Our target is a thioredoxin family protein from Microbacteriaceae, or possibly one domain of it.

Target sequence: MRVEILHIEDCANWEEAALRVRTALAVTGHEDATIIITTLRTQEDAARVAFAGSPTITVDGQDLFPTDGGTTDLACRIYFTPSGLAGLPTVGQLTEAIGHRRIGGARVGGATS

The binder is an antibody Fv with a heavy chain, HC, and a light chain, LC.

Starting sequences: VH: QVQLQESGPGLVKPSETLSLTCTVSGFSVSSYQLHWVRQAPGKGLEWLGVIKYSGRTYYNTPFTSRLTISVDTSKNQFSLKLSSVTAADTAVYYCAREEDHAFDHWGQGTLVTVSS VL: EIVLTQSPDFQSVTPKEKVTITCRASQSVFNQLHWYQQKPDQSPKLLIKHIDELESGIPSRFSGSGSGTDFTLTINSLEAEDAATYYCQQSFGKVLTFGQGTKLEIK

Predicted structure:
């Protein structure tokens, strides 16, 4: 399992994202997973990856919180969390999303809520 | 051809302000994070601080009260001022450009000696 | 503040030998670990970024490895021109730090 945190310089959340991702990986039994932090500087950089605003968290190249598609816009991302809009998902959201993937890599398209 | 070049006085008296300028070519100072790093004679590298392309600065903890980094976009330069210097501030001073969190280009360095 | 501790401080080696230099971080820096070479009377030069990404123009005898807190720079089949001081540097913290350096001399 390879986890990537895609970010831009203007969005300051990538350090906290890395810490939260590490916690969620430990809780889900993936503490040996590789976490890679990648800076995107150009729209061409963003076009080569599944970027949807900074930070985007991917697992094996796929956005952990899929949207209607990627973007090459170098902008900060907004997440909907239980306590409102935020620049990062919660550890709980990360834990759930990572746990959801272990069911054979299916997308969140089976969301039952 | 990215280049950085430090300039300024090589001798500064104790208690005065050390002032250096980094002139860059091959890129704009407004497009990169720009750093100052120093090296006391026979010692290792010490990070001093950064000016982000947003204009925000961050300084290493011992220098927060004495260090100012600023940019002059019209001259494509950025500068360092270190106030209240002592002999412990004698070092080679480098300017450096950050790309993707690493220092990919460095100036040649300039020795500043703090002495009476 | 994230402290980087290099080992050894100094090493004298014969040309064509393999050298390893270690860097240990006081806390995880993830992949935010870079290596620089500084030859006598020269400015530092970036060798490797993000643990193992070799910079353009750097000989393939240089490689990097490690993760989290423990990192290694490897130089296979040393050349006389590799006599230099080597530094690791972390970029995860707001305050950037360097290791204390490892000086290599070539016999």
């Amino acid at each position: 399992m390879r986890v990537e945190i895609l970010h831009i310089e203007d969005c300051a959340n990538w350090e906290e994202a890395a810490l939260r991702v590490r916690t969620a990986l430990a809780v889900t039994g993936h503490e040996d997973a590789t976490i890679i932090i990648t800076t995107l500087r150009t729209q061409e950089d963003a076009a080569r990856v599944a970027f949807a605003g900074s930070p985007t968290i991917t697992v094996d190249g796929q956005d952990l919180f899929p949207t209607d598609g990627g973007t090459t816009d170098l902008a900060c991302r907004i997440y909907f969390t239980p306590s409102g809009l935020a620049g990062l998902p919660t550890v709980g959201q990360l834990t759930e999303a990572i746990g959801h993937r272990r069911i054979g890599g299916a997308r969140v398209g089976g969301a039952t809520s | 051809q990215v280049q950085l070049q430090e300039s300024g006085p090589g001798l500064v008296k104790p208690s005065e302000t050390l002032s250096l300028t980094c002139t860059v070519s091959g890129f704009s100072v407004s497009s990169y994070q720009l750093h100052w790093v120093r090296q006391a004679p026979g010692k290792g590298l010490e990070w001093l601080g950064v000016i982000k392309y947003s204009g925000r600065t961050y300084y290493n903890t011992p220098f927060t009260s004495r260090l100012t980094i600023s940019v002059d976009t019209s001259k494509n330069q950025f500068s360092l001022k270190l106030s209240s210097v002592t002999a412990a501030d004698t070092a080679v001073y480098y300017c450096a450009r950050e790309e993707d969190h690493a220092f990919d280009h460095w100036g040649q360095g300039t020795l500043v000696t703090v002495s009476s | 503040e994230i402290v980087l501790t290099q080992s050894p401080d100094f090493q004298s080696v014969t040309p064509k030998e393999k050298v390893t230099i270690t860097c240990r971080a006081s806390q995880s820096v993830f992949n935010q670990l870079h290596w620089y070479q500084q030859k006598p009377d020269q400015s530092p030069k970036l060798l490797i970024k993000h643990i193992d990404e070799l910079e353009s123009g750097i000989p393939s005898r240089f490689s990097g490895s490690g993760s989290g807190t423990d990192f290694t720079l490897t130089i296979n089949s040393l050349e006389a021109e590799d006599a230099a001081t080597y530094y690791c540097q972390q970029s995860f913290g707001k305050v950037l730090t360097f290791g204390q350096g490892t000086k290599l001399e070539i016999k």

The site has three parts. A helix presents W14, E15, A18, L19 and R22; strands supply H7, I35, I36, I37 and T39; and loops add E9, D10, A12 and R41. So we have a hydrophobic patch with polar and charged neighbors.

Binder residues always carry HC or LC, and unprefixed residues belong to the target. Numbering is sequential along each chain and follows no antibody scheme. All structures and outcomes here are computed, and real binding may differ. We compare each mutant with the current lead, which at first is the starting design.

## LC S91L

Introducing LC S91L is predicted to lower binding. This CDR-L3 serine only grazes W14, and with leucine the Fv has no reliable modelled position. There may be too little room for a larger side chain, though the contacts don't establish that. We keep serine.

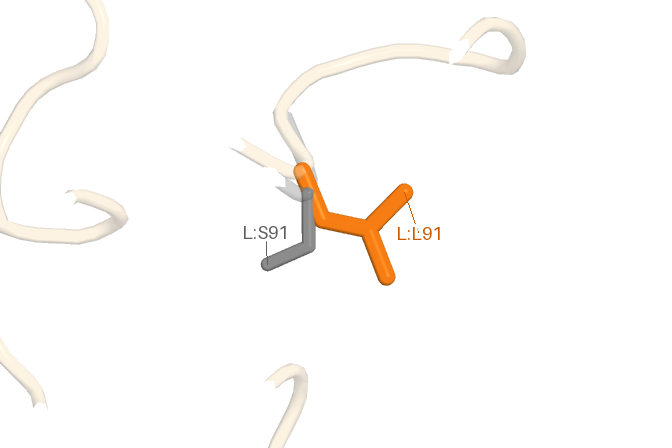
LC S91L has no target residue near enough to draw; in these close-ups the old side chain is gray, the new one orange and target residues blue. Here and below, any dashes link polar atoms that lie close in one sampled model; some don't hold up in repeat predictions, and the text doesn't count them.

## LC F30S

Next we evaluate LC F30S, which is expected to bind more weakly than the current lead. This CDR-L1 phenylalanine spans A18, L19 and R22 on the helix and strand residues I35 and I37. The mutant's placement is uncertain, but a small polar serine presumably cannot cover that surface. Phenylalanine stays.

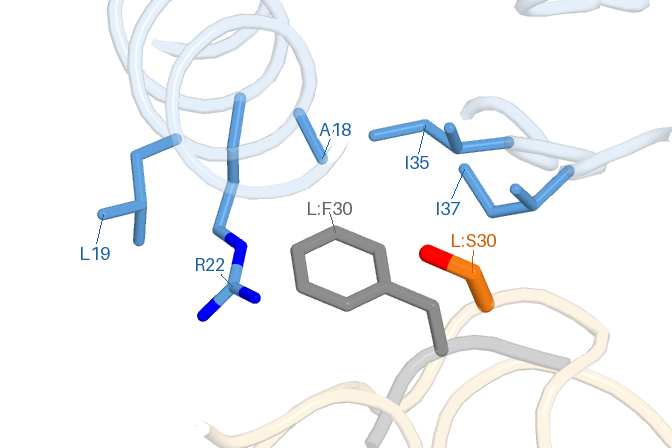
LC F30S with target residues A18, L19, R22, I35 and I37.

## LC N31M

It would seem that LC N31M leaves predicted affinity lower. The asparagine, also in CDR-L1, rests against I36 and hydrogen bonds to the backbone of I37. We get no dependable complex with methionine, which lacks the amide that probably secures this strand. We keep asparagine.

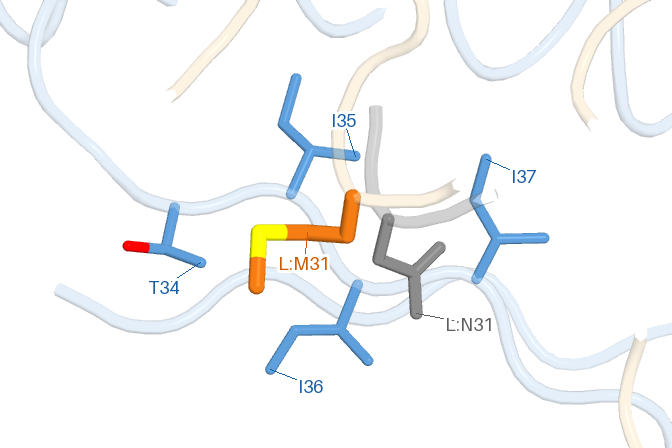
LC N31M with target residues T34, I35, I36 and I37.

## LC F92T

Relative to the current lead, LC F92T weakens the modelled association. This CDR-L3 ring lies against W14, E15, A18, L19 and I37. Threonine is probably too short to do the same, although we can't say where the mutant sits. The lead is unchanged.

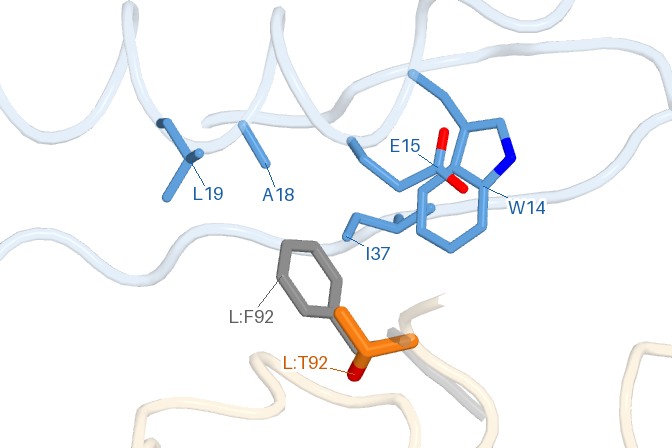
LC F92T, laid onto the earlier design's pose, with target residues W14, E15, A18, L19 and I37.

## HC Y53S

Introducing HC Y53S is predicted to raise binding. The CDR-H2 tyrosine leans on E9, whereas serine just brushes D10. Elsewhere, R41 trades a hydrogen bond with the HC S31 backbone for one with HC Y32, and LC F92 loses contact with I37. Perhaps removing the ring lets the heavy chain settle better against the target's loops. This mutant becomes the current lead.

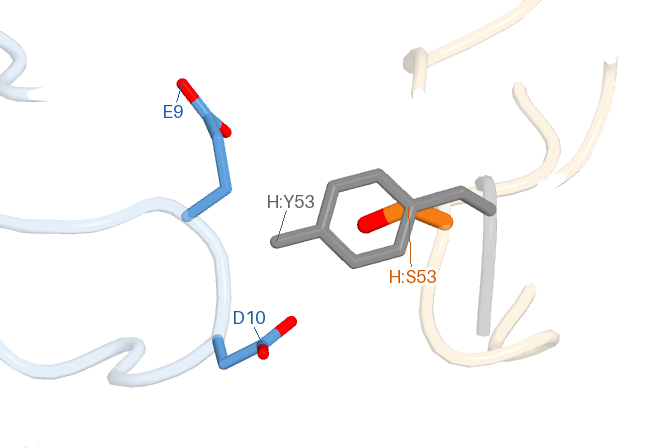
HC Y53S with target residues E9 and D10.

## HC H101L

We now evaluate HC H101L, and it is expected to bind far more weakly than the current lead. This CDR-H3 histidine hydrogen bonds to H7 and T39 while pressing against W14. Leucine is hydrophobic but cannot make those bonds, which may be why no convincing complex emerges. Histidine stays.

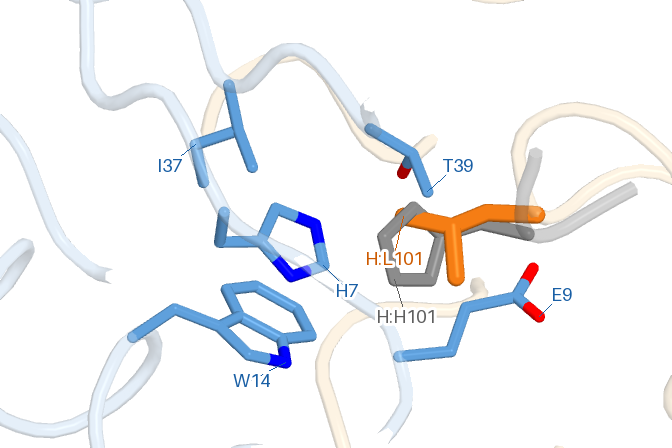
HC H101L with target residues H7, E9, W14, I37 and T39.

## LC N31Y

It would seem that LC N31Y leaves computed affinity much lower. In this lead, asparagine touches I36 and I37 and bonds to the I37 backbone. Tyrosine can hydrogen bond too, but its hydroxyl probably reaches too far to substitute. The mutant's binding mode is unresolved, and we set it aside.

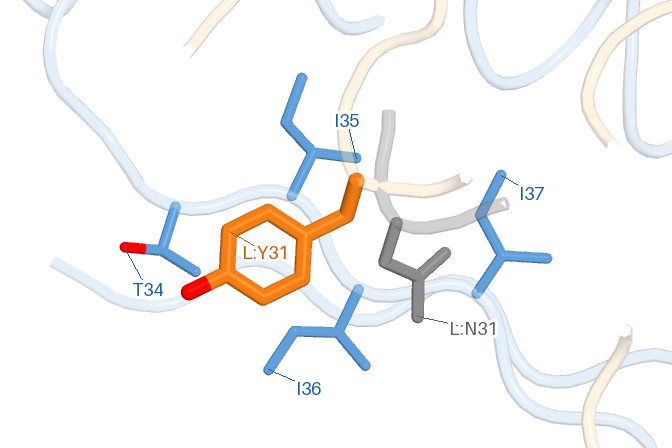
LC N31Y with target residues T34, I35, I36 and I37.

## LC F92E

Relative to the current lead, LC F92E greatly weakens the predicted association. We lose the ring covering W14, E15, A18 and L19, and get no trustworthy arrangement in return. A carboxylate likely suits neither the hydrophobic helix face nor the negative charge of E15. We keep phenylalanine.

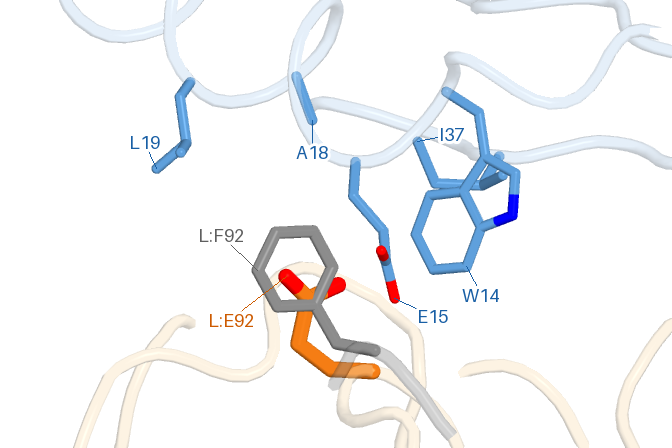
LC F92E with target residues W14, E15, A18, L19 and I37.

## LC Q32L

Introducing LC Q32L is expected to raise binding. At this CDR-L1 position, glutamine and leucine both sit against W14 and I37. The partners are the same, but leucine plausibly matches their nonpolar surfaces without the cost of burying an amide. LC F92 also regains its contact with I37. We carry LC Q32L forward alongside HC Y53S.

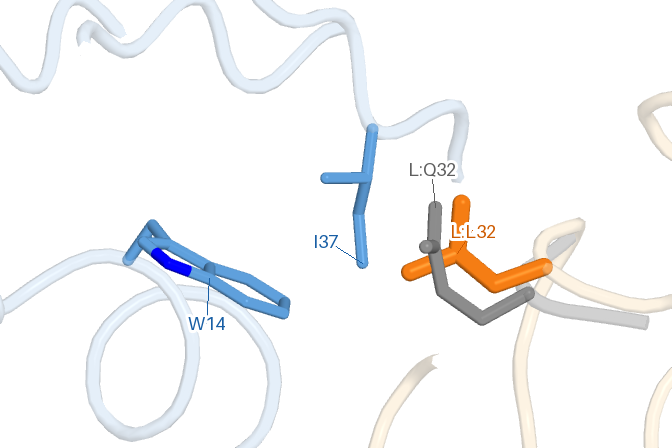
LC Q32L with target residues W14 and I37.

## HC Q33Y

When we evaluate HC Q33Y, the prediction is weaker binding than the current lead. Either side chain at this CDR-H1 position contacts E9. With tyrosine, however, E9 loses its salt bridge to HC K52 and is no longer close to the like-charged HC E98. Losing the attraction may outweigh relieving the repulsion. Glutamine stays.

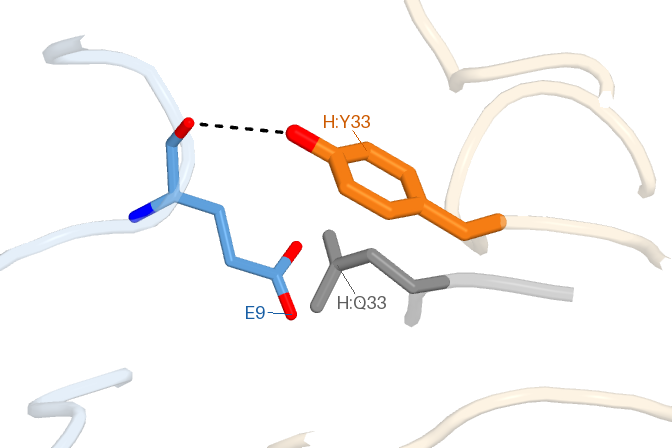
HC Q33Y with target residue E9.

## LC F92V

It would seem that LC F92V leaves modelled affinity far lower. Where phenylalanine reaches across the helix to I37, valine merely skims W14 and E15, and LC F30 loses L19 as well. Being hydrophobic is apparently not enough here without size and reach. We stay with the current lead.

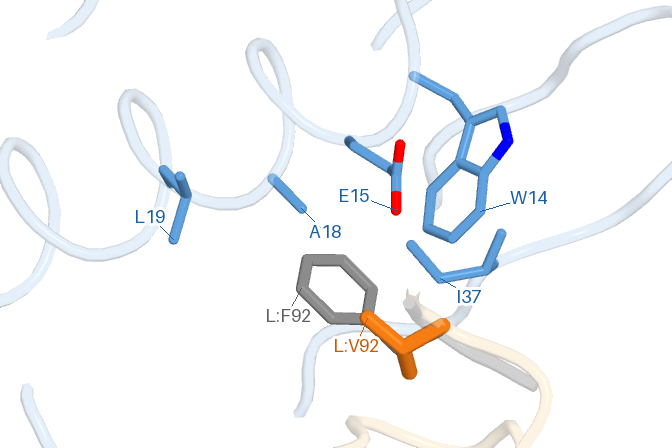
LC F92V with target residues W14, E15, A18, L19 and I37.

## HC V29I

Relative to the current lead, HC V29I leaves the predicted association about the same. Neither residue at this CDR-H1 position makes lasting contact with the target, so an extra methylene presumably has little to act on. We keep valine.

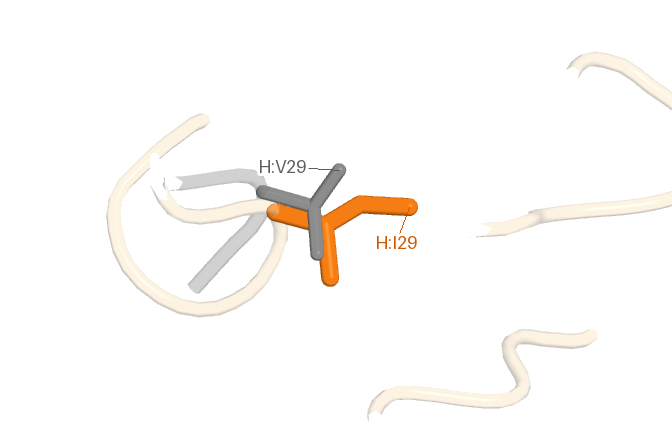
HC V29I, with no target residue close enough to draw.

## HC D100S

Introducing HC D100S is predicted to raise binding. The CDR-H3 aspartate sits against T39 and hydrogen bonds to both its side chain and its backbone, while serine hardly reaches it. The contacts therefore don't explain the gain. One possibility is that stripping water from the aspartate costs more than its bonds repay. The current lead is now HC Y53S/HC D100S/LC Q32L.

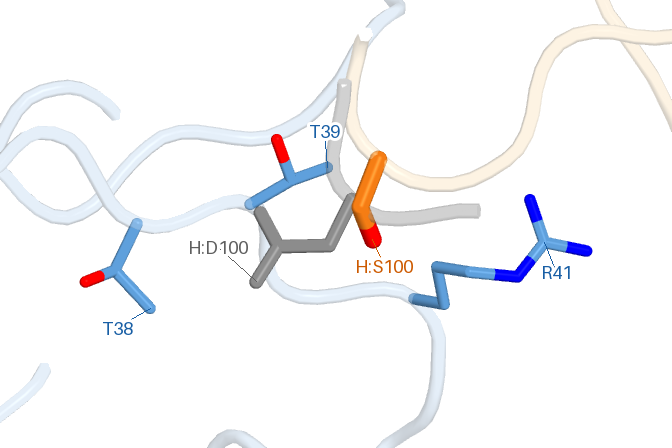
HC D100S with target residues T38, T39 and R41.

## LC N31Y on the updated lead

We evaluate LC N31Y in this new background, and it is again expected to bind far more weakly. Asparagine still contacts I36 and bonds to the I37 backbone, while the tyrosine mutant cannot be placed with any certainty. The intervening mutations don't appear to relax this position's requirements, so asparagine stays.

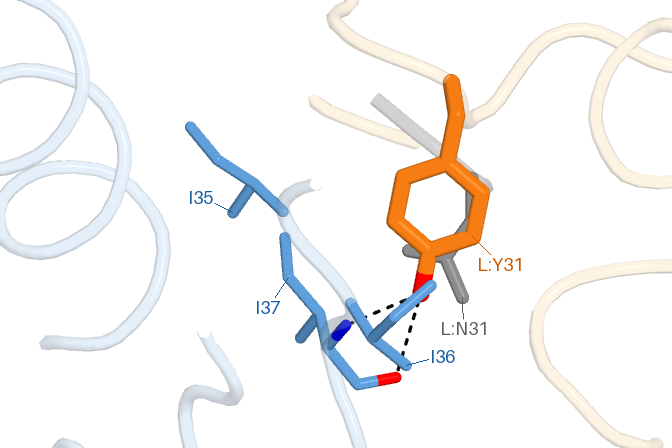
LC N31Y with target residues I35, I36 and I37.

## HC Y32F

It would seem that HC Y32F leaves computed affinity roughly where it was. In the current lead, this CDR-H1 tyrosine lies against R41, and phenylalanine does likewise. That suggests the ring supplies the contact and the hydroxyl adds little. With no clear gain, we retain tyrosine.

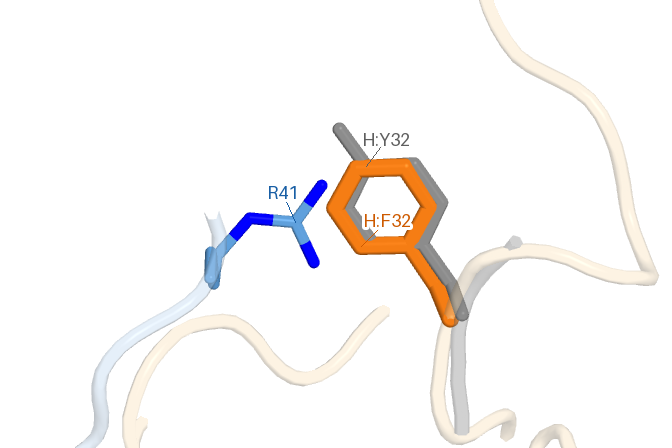
HC Y32F with target residue R41.

## LC F92S

Relative to the current lead, LC F92S sharply weakens the modelled association. Packing against W14, E15, L19 and I37 dwindles to a glancing touch on W14 and E15. LC F30 also loses L19 and R22, suggesting that one ring helps hold the other against the helix. We don't take this mutation forward.

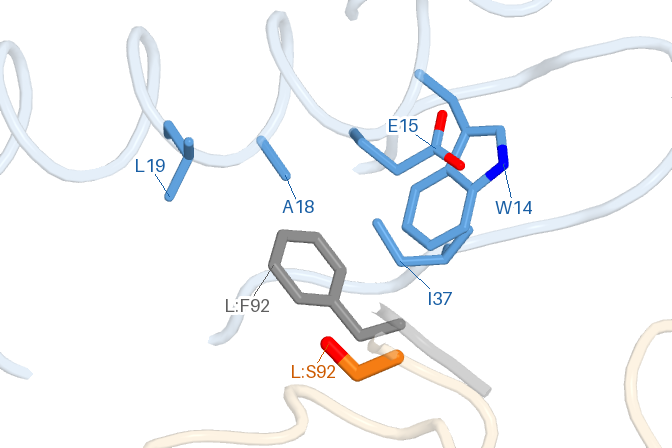
LC F92S with target residues W14, E15, A18, L19 and I37.

## LC N31W

Introducing LC N31W is predicted to lower binding greatly. We give up asparagine's fit against I36 and its bond to the I37 backbone, and the resulting geometry is uncertain. Like methionine and tyrosine, tryptophan probably cannot stand in for a compact amide beside the strand. The lead holds.

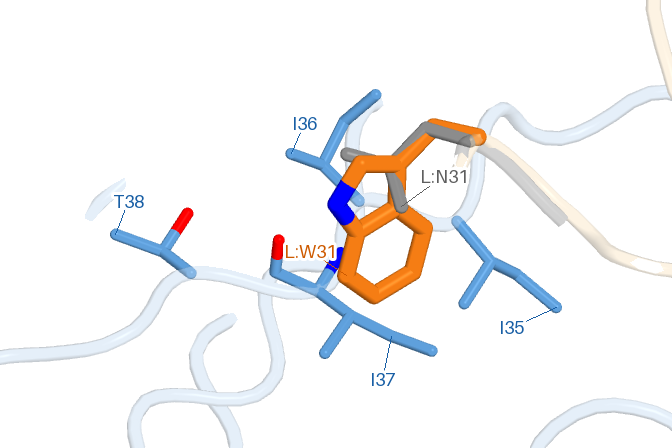
LC N31W, laid onto the earlier design's pose, with target residues I35, I36, I37 and T38.

## LC F92A

We evaluate LC F92A, and it is expected to bind much more weakly than the current lead. Of the ring's contacts with W14, E15, L19 and I37, alanine keeps only a faint one with W14. LC F30 again loses L19 and R22. Since nonpolar alanine behaves like serine, the missing ring is the likely cause. Phenylalanine stays.

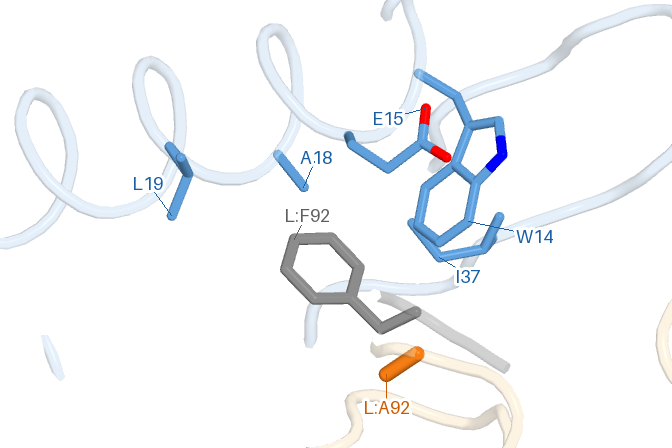
LC F92A with target residues W14, E15, A18, L19 and I37.

## What this target wants

The best design in the series is HC Y53S/HC D100S/LC Q32L. It is predicted to bind far better than the starting design, and its interface is modelled with confidence.

Final sequences: VH: QVQLQESGPGLVKPSETLSLTCTVSGFSVSSYQLHWVRQAPGKGLEWLGVIKSSGRTYYNTPFTSRLTISVDTSKNQFSLKLSSVTAADTAVYYCAREESHAFDHWGQGTLVTVSS VL: EIVLTQSPDFQSVTPKEKVTITCRASQSVFNLLHWYQQKPDQSPKLLIKHIDELESGIPSRFSGSGSGTDFTLTINSLEAEDAATYYCQQSFGKVLTFGQGTKLEIK

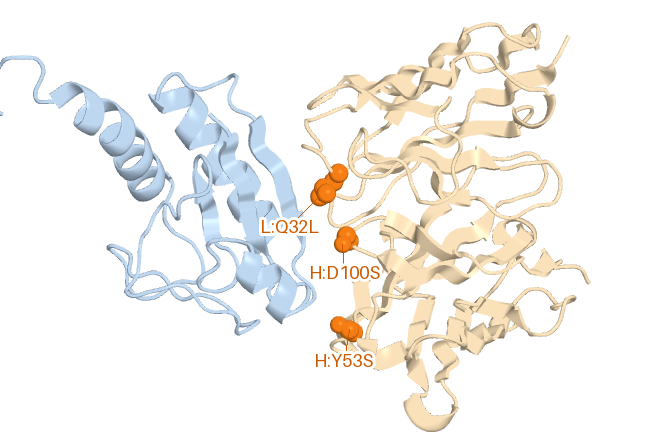
The final complex, with the target pale blue, the binder pale orange and the side chains of HC Y53S/HC D100S/LC Q32L as orange spheres.

The predictions favor a light chain that covers the hydrophobic patch, with large aromatic rings at LC F30 and LC F92 and a nonpolar LC L32 against W14 and I37. They also favor well-placed polar groups along the strands: the small amide of LC N31 at the I37 backbone, and the imidazole of HC H101 at H7 and T39.

On the target's loops, the final model pairs opposite charges, HC K52 with E9 and HC E99 with R41, although no mutant tests those binder residues directly. HC Q33 is preferred to tyrosine beside E9, and either tyrosine or phenylalanine serves at HC position 32 against R41. At HC positions 53 and 100, serine is favored over tyrosine and aspartate respectively, even though it touches the target less.

For predicted binding, then, avoid shrinking either light-chain ring, putting an acid at LC position 92, adding bulk at LC positions 31 or 91, or trading the hydrogen bonds of HC H101 for a purely hydrophobic side chain.